# Antibody substitutions against PTS sugar transporter subunit IIA

The surface this antibody Fv covers is a helical face with exposed hydrophobic side chains, bordered by strands and polar loops. It belongs to PTS sugar transporter subunit IIA from a Gammaproteobacteria bacterium.

Target sequence: MAHNEFLHVVIRFETIFTPVTVRFVHNCQSRKSALQHSAQIIHQERKSIDSRKLLEKLTEREELACTVIDDTRVALPHCRLEECSTPIGALLRFKPDVPFGNAGAVTLAFTLVVPVETDDDHLQILKTIAMVCSDPSQLGELLEARSPTSLRDTFLSFARQIE

Starting Fv: VH: EVQLVESGGGLVQPGGSLRLSCAASGFRLPFKNAHWVRQAPGKGLEWVAVVYPMFALTNYADSVKGRFTISADTSKNTAYLQMNSLRAEDTAVYYCSRGKNFYMDSFAYWGQGTLVTVSS VL: DIQMTQSPSSLSASVGDRVTITCRASQDIRTETAWYQQKPGKAPKLLIYSADNLQSGVPSRFSGSRSGTDFTLTISSLQPEDFATYYCQQSDFNSTDWTFGQGTKVEIK

This is the structural model for those sequences.
């Protein structure tokens, strides 16, 4: 199908945020450390992605434009990477919140890595995450989750409702 | 207090180039999306292009693909439209706009427009 | 591309009339439509988003509705300041472009 034709693509978020890549992180002190945690966890799930290179790309991308979703305490760090063959991410919950520059502190980070030549589907991935996190009721339920498994299952449930 | 201001319009011959700018002010944070929408004299609205700086994504209407490039400088809260290989049918008022939020593209904010005339 | 077919292309009405403008999407776009008002020499103004949500600052005489792929803008009691051209737009969450209807010019008798 041509890239710019209307195509409803089912996003399989369970393959992006896996049981390995959803974690609670305590006492993370800085944005750089938060991105480093995400990079390390993504590398653990997908060895072809080097964690140092990923951290560099995430940092470069964040410096171009802040990825904090207005008024939500959620960040969407993301980048393109040549070594990435299919989208993969990390979902981290911080206690306490982590400063993300002038945009304030965040409690959740959805980190996403996509292929360099990806199509419009990764915009839909990011928009879906943002829509869930911008709903006060859904965000509240994500923040009430008591385990990484519960956090992941709750997010997947909400993401399926949008698609 | 939120403002979008376009600049860079003018008269240009077919095959020429222009660069449009859209400066944003009054926003608490850098813009998360920017669109260009054009309107030929006496005609309706036509969406032209989008940039999502946070996602490093762009897209274009088929009528301008390969000729126009949208870009952003978030440190200046400014979006740009580079228009190359201009044709008479590109003659229009060009508006920049911004969606209600970064995941909803109902165009809540508009500039006043800048006129591009492509004529021999 | 999703096509938005808007009707009528123009209409004349008296102050106080109920005015209805329709827009049909070429495929299912759920509730993701917006409606705009444009006066001569001015930029468009958002009236309705997500099919039936009234934008802040827009008078309550404006409303939107949806039935399948048919979308409707209603002005319950037309006022003199409502002389304008109205556009529908698909803003579908999953779309990669944002197409507009052809426009409806409302002229007040």
């Amino acid at each position: 199908m041509a890239h710019n034709e209307f195509l409803h693509v089912v996003i399989r978020f369970e393959t992006i945020f896996t049981p390995v890549t959803v974690r609670f992180v305590h006492n993370c002190q800085s944005r750089k450390s938060a991105l480093q945690h995400s990079a390390q966890i993504i590398h653990q799930e997908r060895k072809s992605i080097d964690s140092r290179k990923l951290l560099e790309k995430l940092t470069e991308r964040e410096e171009l434009a802040c990825t904090v979703i207005d008024d939500t305490r959620v960040a969407l760090p993301h980048c393109r990477l040549e070594e990435c063959s299919t989208p993969i991410g990390a979902l981290l919950r911080f206690k306490p919140d982590v400063p993300f520059g002038n945009a304030g502190a965040v409690t959740l980070a959805f980190t996403l890595v996509v292929p360099v030549e990806t199509d419009d589907d990764h915009l839909q991935i990011l928009k879906t995450i943002a829509m869930v996190c911008s709903d006060p009721s859904q965000l509240g339920e994500l923040l009430e989750a008591r385990s990484p498994t519960s956090l992941r299952d709750t997010f997947l449930s909400f993401a399926r409702q949008i698609e | 207090e939120v403002q979008l201001v376009e600049s860079g319009g003018g008269l240009v011959q077919p095959g020429g180039s222009l660069r449009l700018s859209c400066a944003a002010s009054g926003f608490r944070l850098p813009f998360k999306n920017a669109h260009w929408v054009r309107q030929a004299p006496g005609k309706g609205l036509e969406w032209v292009a989008v940039v999502y700086p946070m996602f490093a994504l762009t897209n274009y209407a088929d009528s301008v693909k390969g000729r126009f490039t949208i870009s952003a400088d978030t440190s200046k809260n400014t979006a740009y439209l580079q228009m190359n290989s201009l044709r008479a049918e590109d003659t229009a008022v060009y508006y920049c706009s911004r969606g209600k939020n970064f995941y909803m593209d109902s165009f809540a904010y508009w500039g006043q427009g800048t006129l591009v005339t492509v004529s021999s | 591309d999703i096509q938005m077919t808007q009707s009528p292309s123009s209409l004349s009405a008296s102050v106080g009339d109920r005015v209805t403008i329709t827009c049909r999407a070429s495929q299912d776009i759920r509730t993701e439509t917006a409606w705009y008002q444009q006066k001569p020499g001015k930029a468009p103004k958002l009236l309705i988003y997500s099919a039936d949500n009234l934008q802040s600052g827009v008078p309550s005489r404006f409303s939107g509705s949806r039935s399948g792929t048919d979308f409707t803008l209603t002005i319950s009691s037309l006022q003199p300041e409502d002389f304008a051209t109205y556009y529908c737009q698909q803003s579908d969450f999953n779309s990669t472009d944002w197409t507009f209807g052809q426009g409806t010019k409302v002229e007040i008798k």

All structures and outcomes here are computed predictions, plausible but untested by experiment. Binder residues carry HC (heavy chain) or LC (light chain), numbered sequentially along each chain; unprefixed residues are the target's. Each candidate is compared with the parent, meaning the best design so far.

## HC Tyr103 to Lys

HC Tyr103, in CDR-H3, lies across Lys127, Ala130, Met131 and Ser134 on the target helix. If it becomes Lys, predicted binding is likely to be comparable, so the parent stays.

The lysine reaches only Met131, and the pose shifts. HC Phe55 picks up Leu76 and Lys127, while hydrogen bonds to His78 and Ile162 are lost elsewhere. The lysine's hydrocarbon stem may partly stand in for the ring.

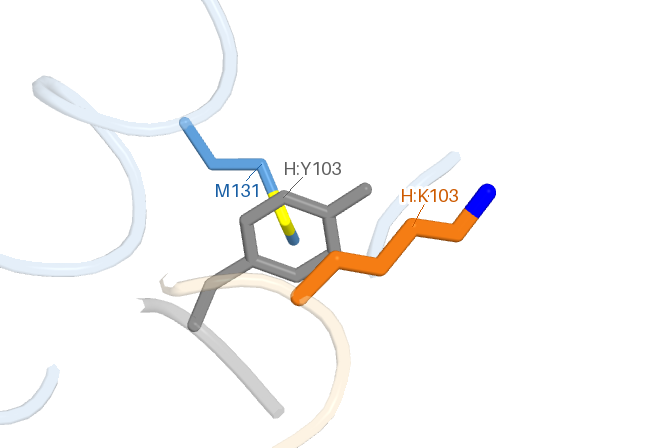
HC Tyr103 to Lys beside Met131, with the old binder laid onto the new pose, the old side chain gray, the new one orange and target residues blue. The close-ups each come from a single predicted structure, whose polar contacts are dashed; the text counts only contacts that most of the models share.

## LC Asn94 to Gln

LC Asn94, in CDR-L3, hydrogen-bonds to His8 and Gln124. With Gln in place, modelled binding is about the same as the parent's, and Asn is retained.

The longer amide keeps the His8 bond but only rests against Gln124. Backbone hydrogen bonds form from LC Asp28 to His8 and from LC Phe93 to Lys127. This looks like an even exchange of polar contacts.

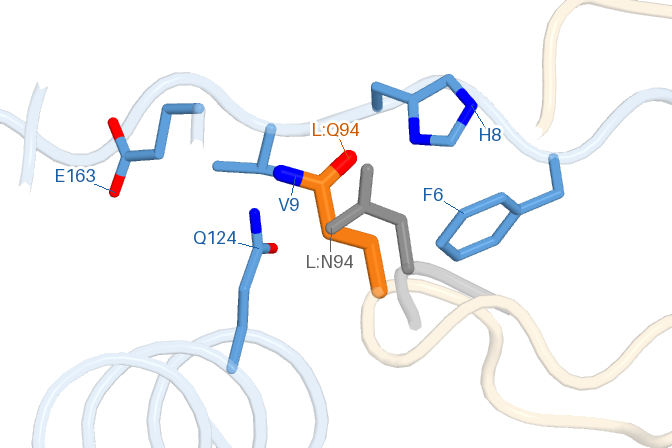
LC Asn94 to Gln among Phe6, His8, Val9, Gln124 and Glu163.

## HC Lys32 to His

HC Lys32, in CDR-H1, donates a hydrogen bond to the backbone of Cys66. The prediction flags His here as probably looser than the parent, so Lys stays.

The model cannot place this candidate reliably, leaving no new contacts to interpret. Histidine is shorter, stiffer and mostly uncharged, which may make it a poor replacement for an amine reaching into a loop beside Asp70.

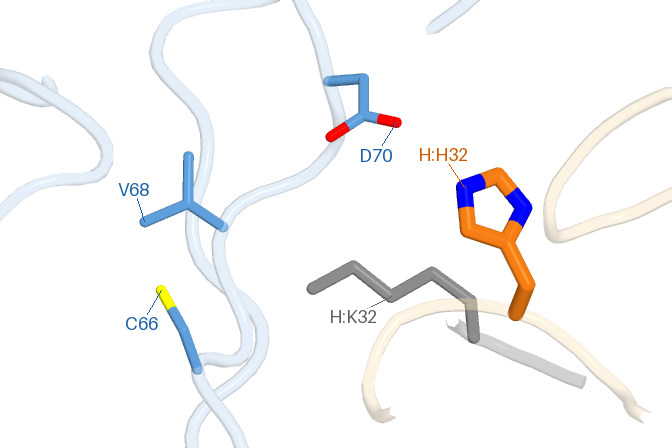
HC Lys32 to His, laid onto the parent's pose, near Cys66, Val68 and Asp70.

## HC Ala56 to Trp, LC Arg30 to Phe and LC Asn94 to Phe

HC Ala56 grazes Arg61 and Arg80, LC Arg30 hydrogen-bonds to the Ile162 backbone, and LC Asn94 bonds to His8 and Gln124. In the presence of all three aromatics, predicted binding appears diminished, and none is kept.

No dependable pose emerges. The phenylalanines remove hydrogen-bonding groups and the tryptophan adds considerable bulk, but the blame cannot be assigned to any one of them.

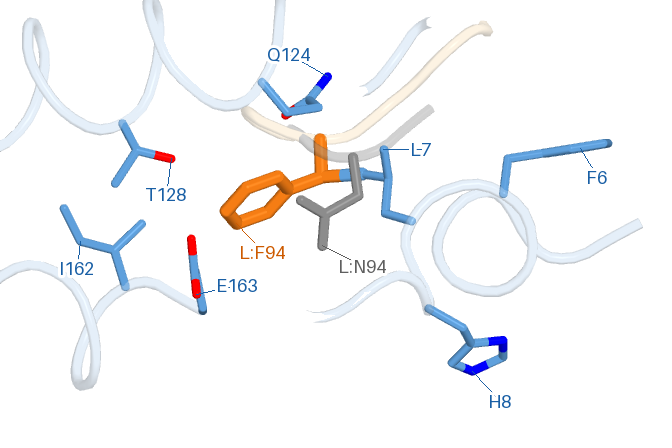
LC Asn94 to Phe, with His8, Gln124, Thr128 and Ile162 among its neighbors.

## HC Ala56 to Gln

This candidate changes only HC Ala56, the CDR-H2 residue skimming Arg61 and Arg80. In the Gln variant, the computed association is about as strong as in the parent, which keeps its Ala.

Glutamine just brushes Arg61 and finds no hydrogen-bond partner. There seems to be room for it, but little for it to do.

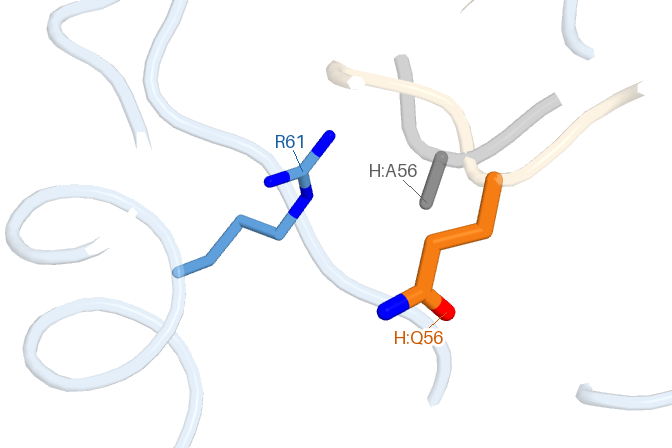
HC Ala56 to Gln next to Arg61.

## HC Tyr103 to Ser

The parent still has HC Tyr103 covering the helix from Lys127 to Ser134. With Ser, predicted binding comes out weaker, and the substitution is dropped.

The placement of the Fv becomes uncertain. Since Lys is tolerated, a ring is apparently optional, but serine may offer too little nonpolar surface to cover Met131.

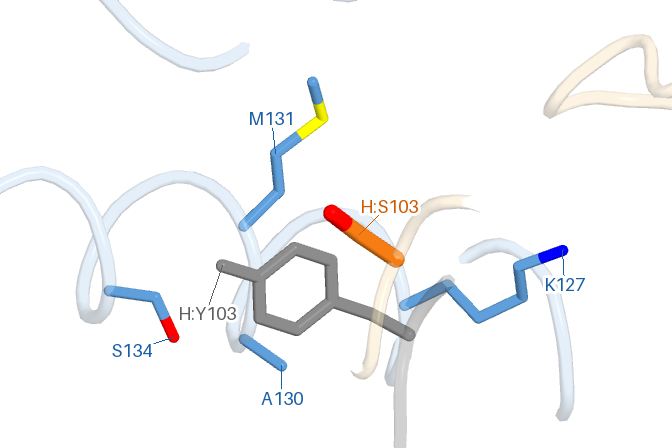
HC Tyr103 to Ser facing Lys127, Ala130, Met131 and Ser134.

## HC Met54 to Leu

HC Met54, in CDR-H2, sits against Thr67 and His78, and its backbone hydrogen-bonds to Arg61 and His78. If Leu takes its place, predicted binding is likely to be better. This candidate becomes the parent.

Leucine keeps the Thr67 contact and the Arg61 bond but lets go of His78. The pose shifts: HC Lys32 gains a salt bridge to Asp70 and HC Phe55 meets Lys127, while HC Tyr52 loses Lys127 and HC Phe102 loses Leu76. The benefit may come from reseating the loops around a branched, less flexible side chain.

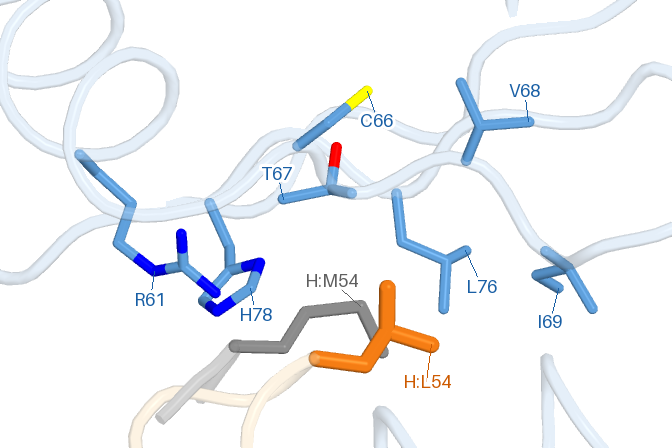
HC Met54 to Leu near Arg61, Thr67, Ile69, Leu76 and His78.

## HC Phe31 to Arg, HC Tyr103 to Pro and LC Glu32 to Trp

HC Phe31 and LC Glu32 have no consistent target contact, and HC Tyr103 now rests on Met131 and Ser134. With these three substitutions in place, modelled binding is stronger than the parent's, and all are carried forward.

HC Arg31 lies along Asp70, forms a salt bridge with it and hydrogen-bonds to the Val68 backbone. HC Pro103 sets its compact nonpolar ring against Lys127, Ala130 and Met131, while LC Trp32 lightly touches Met131 and Ile162. HC Leu29 and HC Lys32 stop packing against Asp70, and HC Arg28 loses its salt bridge to Asp71. The arginine and proline both look chemically well matched, but this candidate cannot separate the contributions.

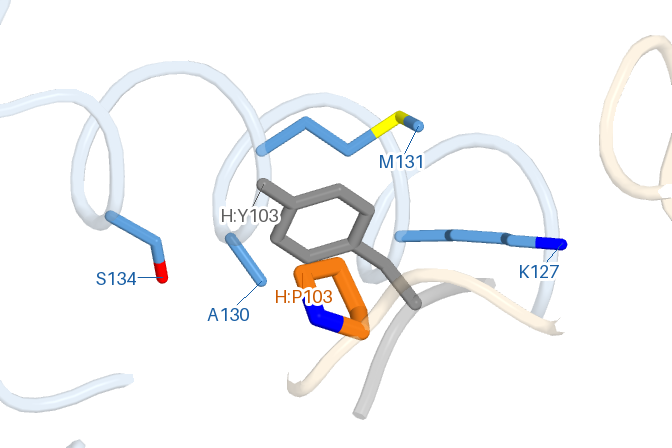
HC Tyr103 to Pro alongside Lys127, Ala130, Met131 and Ser134.

## LC Ser95 to Leu

LC Ser95, in CDR-L3, is tucked against Leu123. The model flags Leu here as probably much looser than the parent, so Ser remains.

There is no trustworthy pose to inspect. Pairing two leucines sounds attractive, but if serine already fills the available space, a larger side chain would push the loop off the helix.

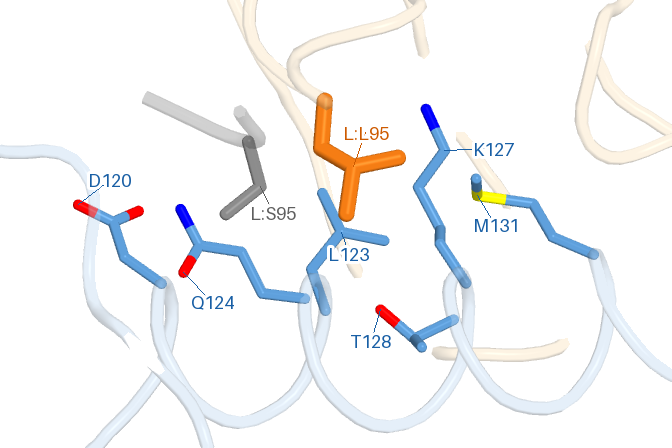
LC Ser95 to Leu near Asp120, Leu123, Gln124 and Lys127.

## HC Phe102 to His

HC Phe102, in CDR-H3, contacts Ile69 and Ala130. In the presence of His, computed binding appears diminished, and the parent is unchanged.

Histidine leaves both partners and only grazes Ser134. HC Arg31 also loses its Val68 bond, although LC Phe93 gains a backbone bond to Lys127. A polar ring is probably a poor match for this hydrophobic patch.

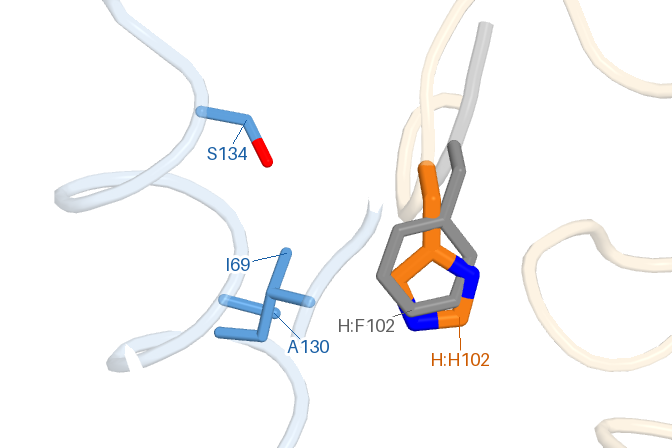
HC Phe102 to His with Ile69, Ala130 and Ser134.

## LC Thr96 to Asn

LC Thr96, in CDR-L3, leans on Asp120. In the Asn variant, the predicted interaction is about as strong as in the parent, so Thr is kept.

Asparagine hydrogen-bonds to Asp120 and LC Phe93 bonds to Lys127, but HC Ala56 loses Arg61 and HC Pro103 loses Lys127. A new hydrogen bond may add little when both partners must give up water to form it.

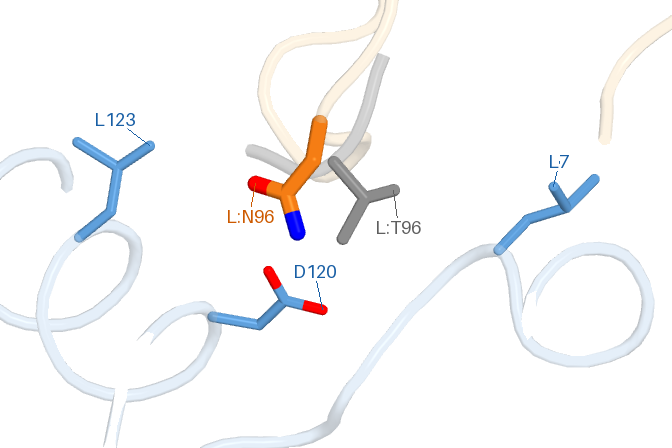
LC Thr96 to Asn near Leu7, Asp120 and Leu123.

## HC Phe55 to Tyr

HC Phe55, in CDR-H2, nestles among Leu76, Leu123, Leu126, Lys127 and Ala130, with its backbone hydrogen-bonded to His78. With Tyr, predicted binding comes out far weaker than the parent's, and Phe stays.

The model no longer settles on a binding mode. The only addition is a hydroxyl, which suggests a snug hydrophobic pocket lacking either room or a partner for it.

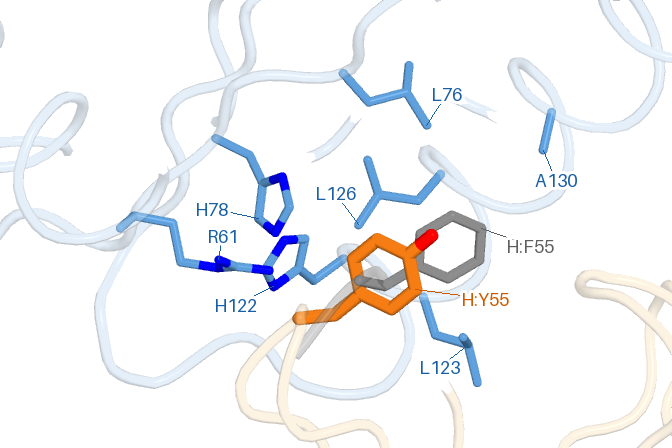
HC Phe55 to Tyr surrounded by Leu76, His78, Leu123, Leu126 and Ala130.

## HC Asn101 to Ile

HC Asn101, in CDR-H3, makes no lasting contact with the target. If Ile is introduced, modelled binding is likely to be better, and this candidate takes over as parent.

Isoleucine makes no lasting contact either. Elsewhere, LC Trp32 gains a hydrogen bond to the Ile162 backbone and HC Ala56 loses Arg61. The contacts do not really explain the gain, though an effect on loop shape is possible.

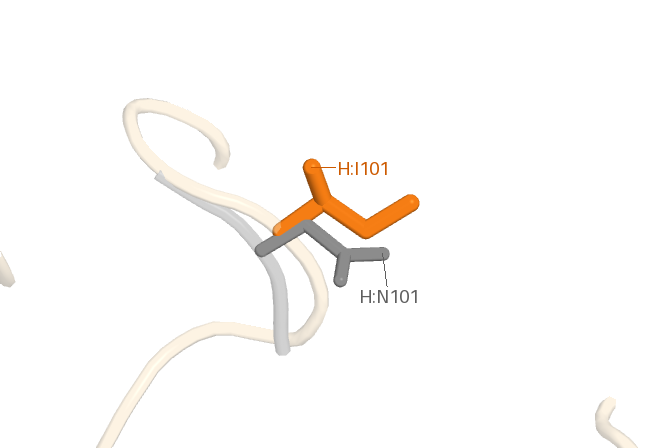
HC Asn101 to Ile, with no target residue close enough to be drawn.

## HC Arg31 to Tyr

HC Arg31 packs and pairs its charge with Asp70 while bonding to the Val68 backbone. With Tyr in place, predicted binding is weaker than the parent's, so Arg is retained.

Tyrosine still lies against Asp70 but makes neither polar interaction. LC Trp32 loses its Ile162 bond, while contacts appear from HC Ala56 to Arg61 and from LC Phe93 to His8. This suggests that the arginine contributes through charge and hydrogen bonding as well as size.

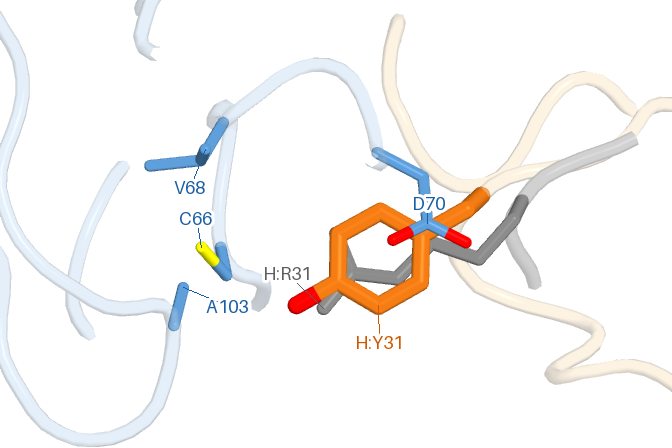
HC Arg31 to Tyr near Cys66, Val68, Asp70 and Ala103.

## LC Asp92 to Tyr

LC Asp92, in CDR-L3, forms a salt bridge with Lys127. The prediction flags Tyr here as probably tighter than the parent, and it is carried forward.

Tyrosine gives up the salt bridge and hydrogen-bonds to His8. The LC Phe93 backbone bonds to Lys127, LC Asn94 bonds to Gln124 and HC Ala56 regains Arg61, while LC Trp32 loses Met131 and Ile162. The acid may be dispensable because HC Asp105 also pairs with Lys127.

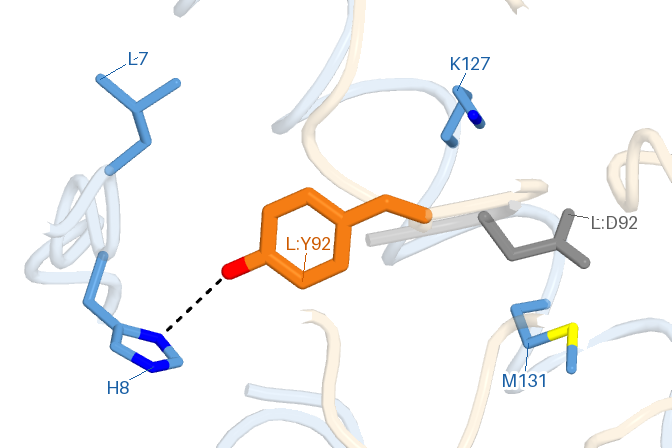
LC Asp92 to Tyr among Leu7, His8, Lys127 and Met131.

## The resulting design

The best design overall combines HC Phe31 to Arg, Met54 to Leu, Asn101 to Ile and Tyr103 to Pro with LC Glu32 to Trp and Asp92 to Tyr. It is predicted to bind far better than the starting Fv, with a confidently modelled interface.

Final Fv: VH: EVQLVESGGGLVQPGGSLRLSCAASGFRLPRKNAHWVRQAPGKGLEWVAVVYPLFALTNYADSVKGRFTISADTSKNTAYLQMNSLRAEDTAVYYCSRGKIFPMDSFAYWGQGTLVTVSS VL: DIQMTQSPSSLSASVGDRVTITCRASQDIRTWTAWYQQKPGKAPKLLIYSADNLQSGVPSRFSGSRSGTDFTLTISSLQPEDFATYYCQQSYFNSTDWTFGQGTKVEIK

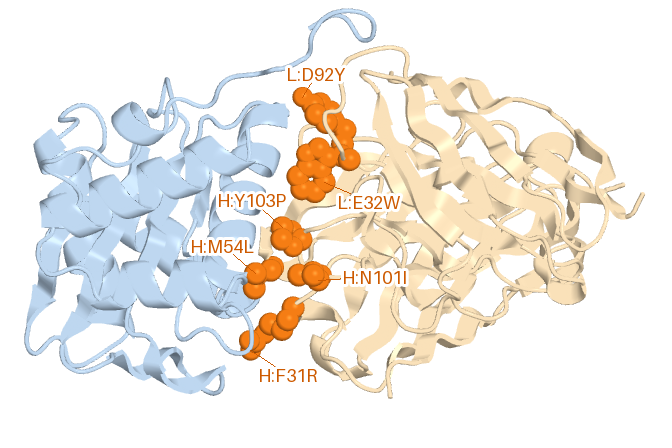
The final complex, with the target pale blue, the binder pale orange and the side chains that differ from the start as orange spheres.

## What this target wants from a binder

The predictions favor close nonpolar coverage of the helix from Leu123 to Met131. HC Phe55 fills the pocket beside Leu76, HC Tyr52 and HC Leu57 cover Leu123, and HC Phe102 meets Ala130. HC Pro103, HC Met104 and LC Phe93 gather around Met131. Nearby, HC Leu54 suits Thr67 and Ile69, and HC Ile101 seems to help indirectly.

Around that core, they favor specific polar partners: HC Arg31 for Asp70 and the Val68 backbone, HC Asp105 for Lys127, LC Tyr92 for His8, and an amide at LC 94 beside Gln124. HC 56 and LC 96 tolerate the polar replacements tried, without predicted gain.

They disfavor a hydroxyl on HC Phe55 and leucine's bulk at LC 95 most strongly. Also disfavored are His at HC 32 or HC 102, Ser at HC 103, Tyr at HC 31, and the combined aromatics at HC 56, LC 30 and LC 94.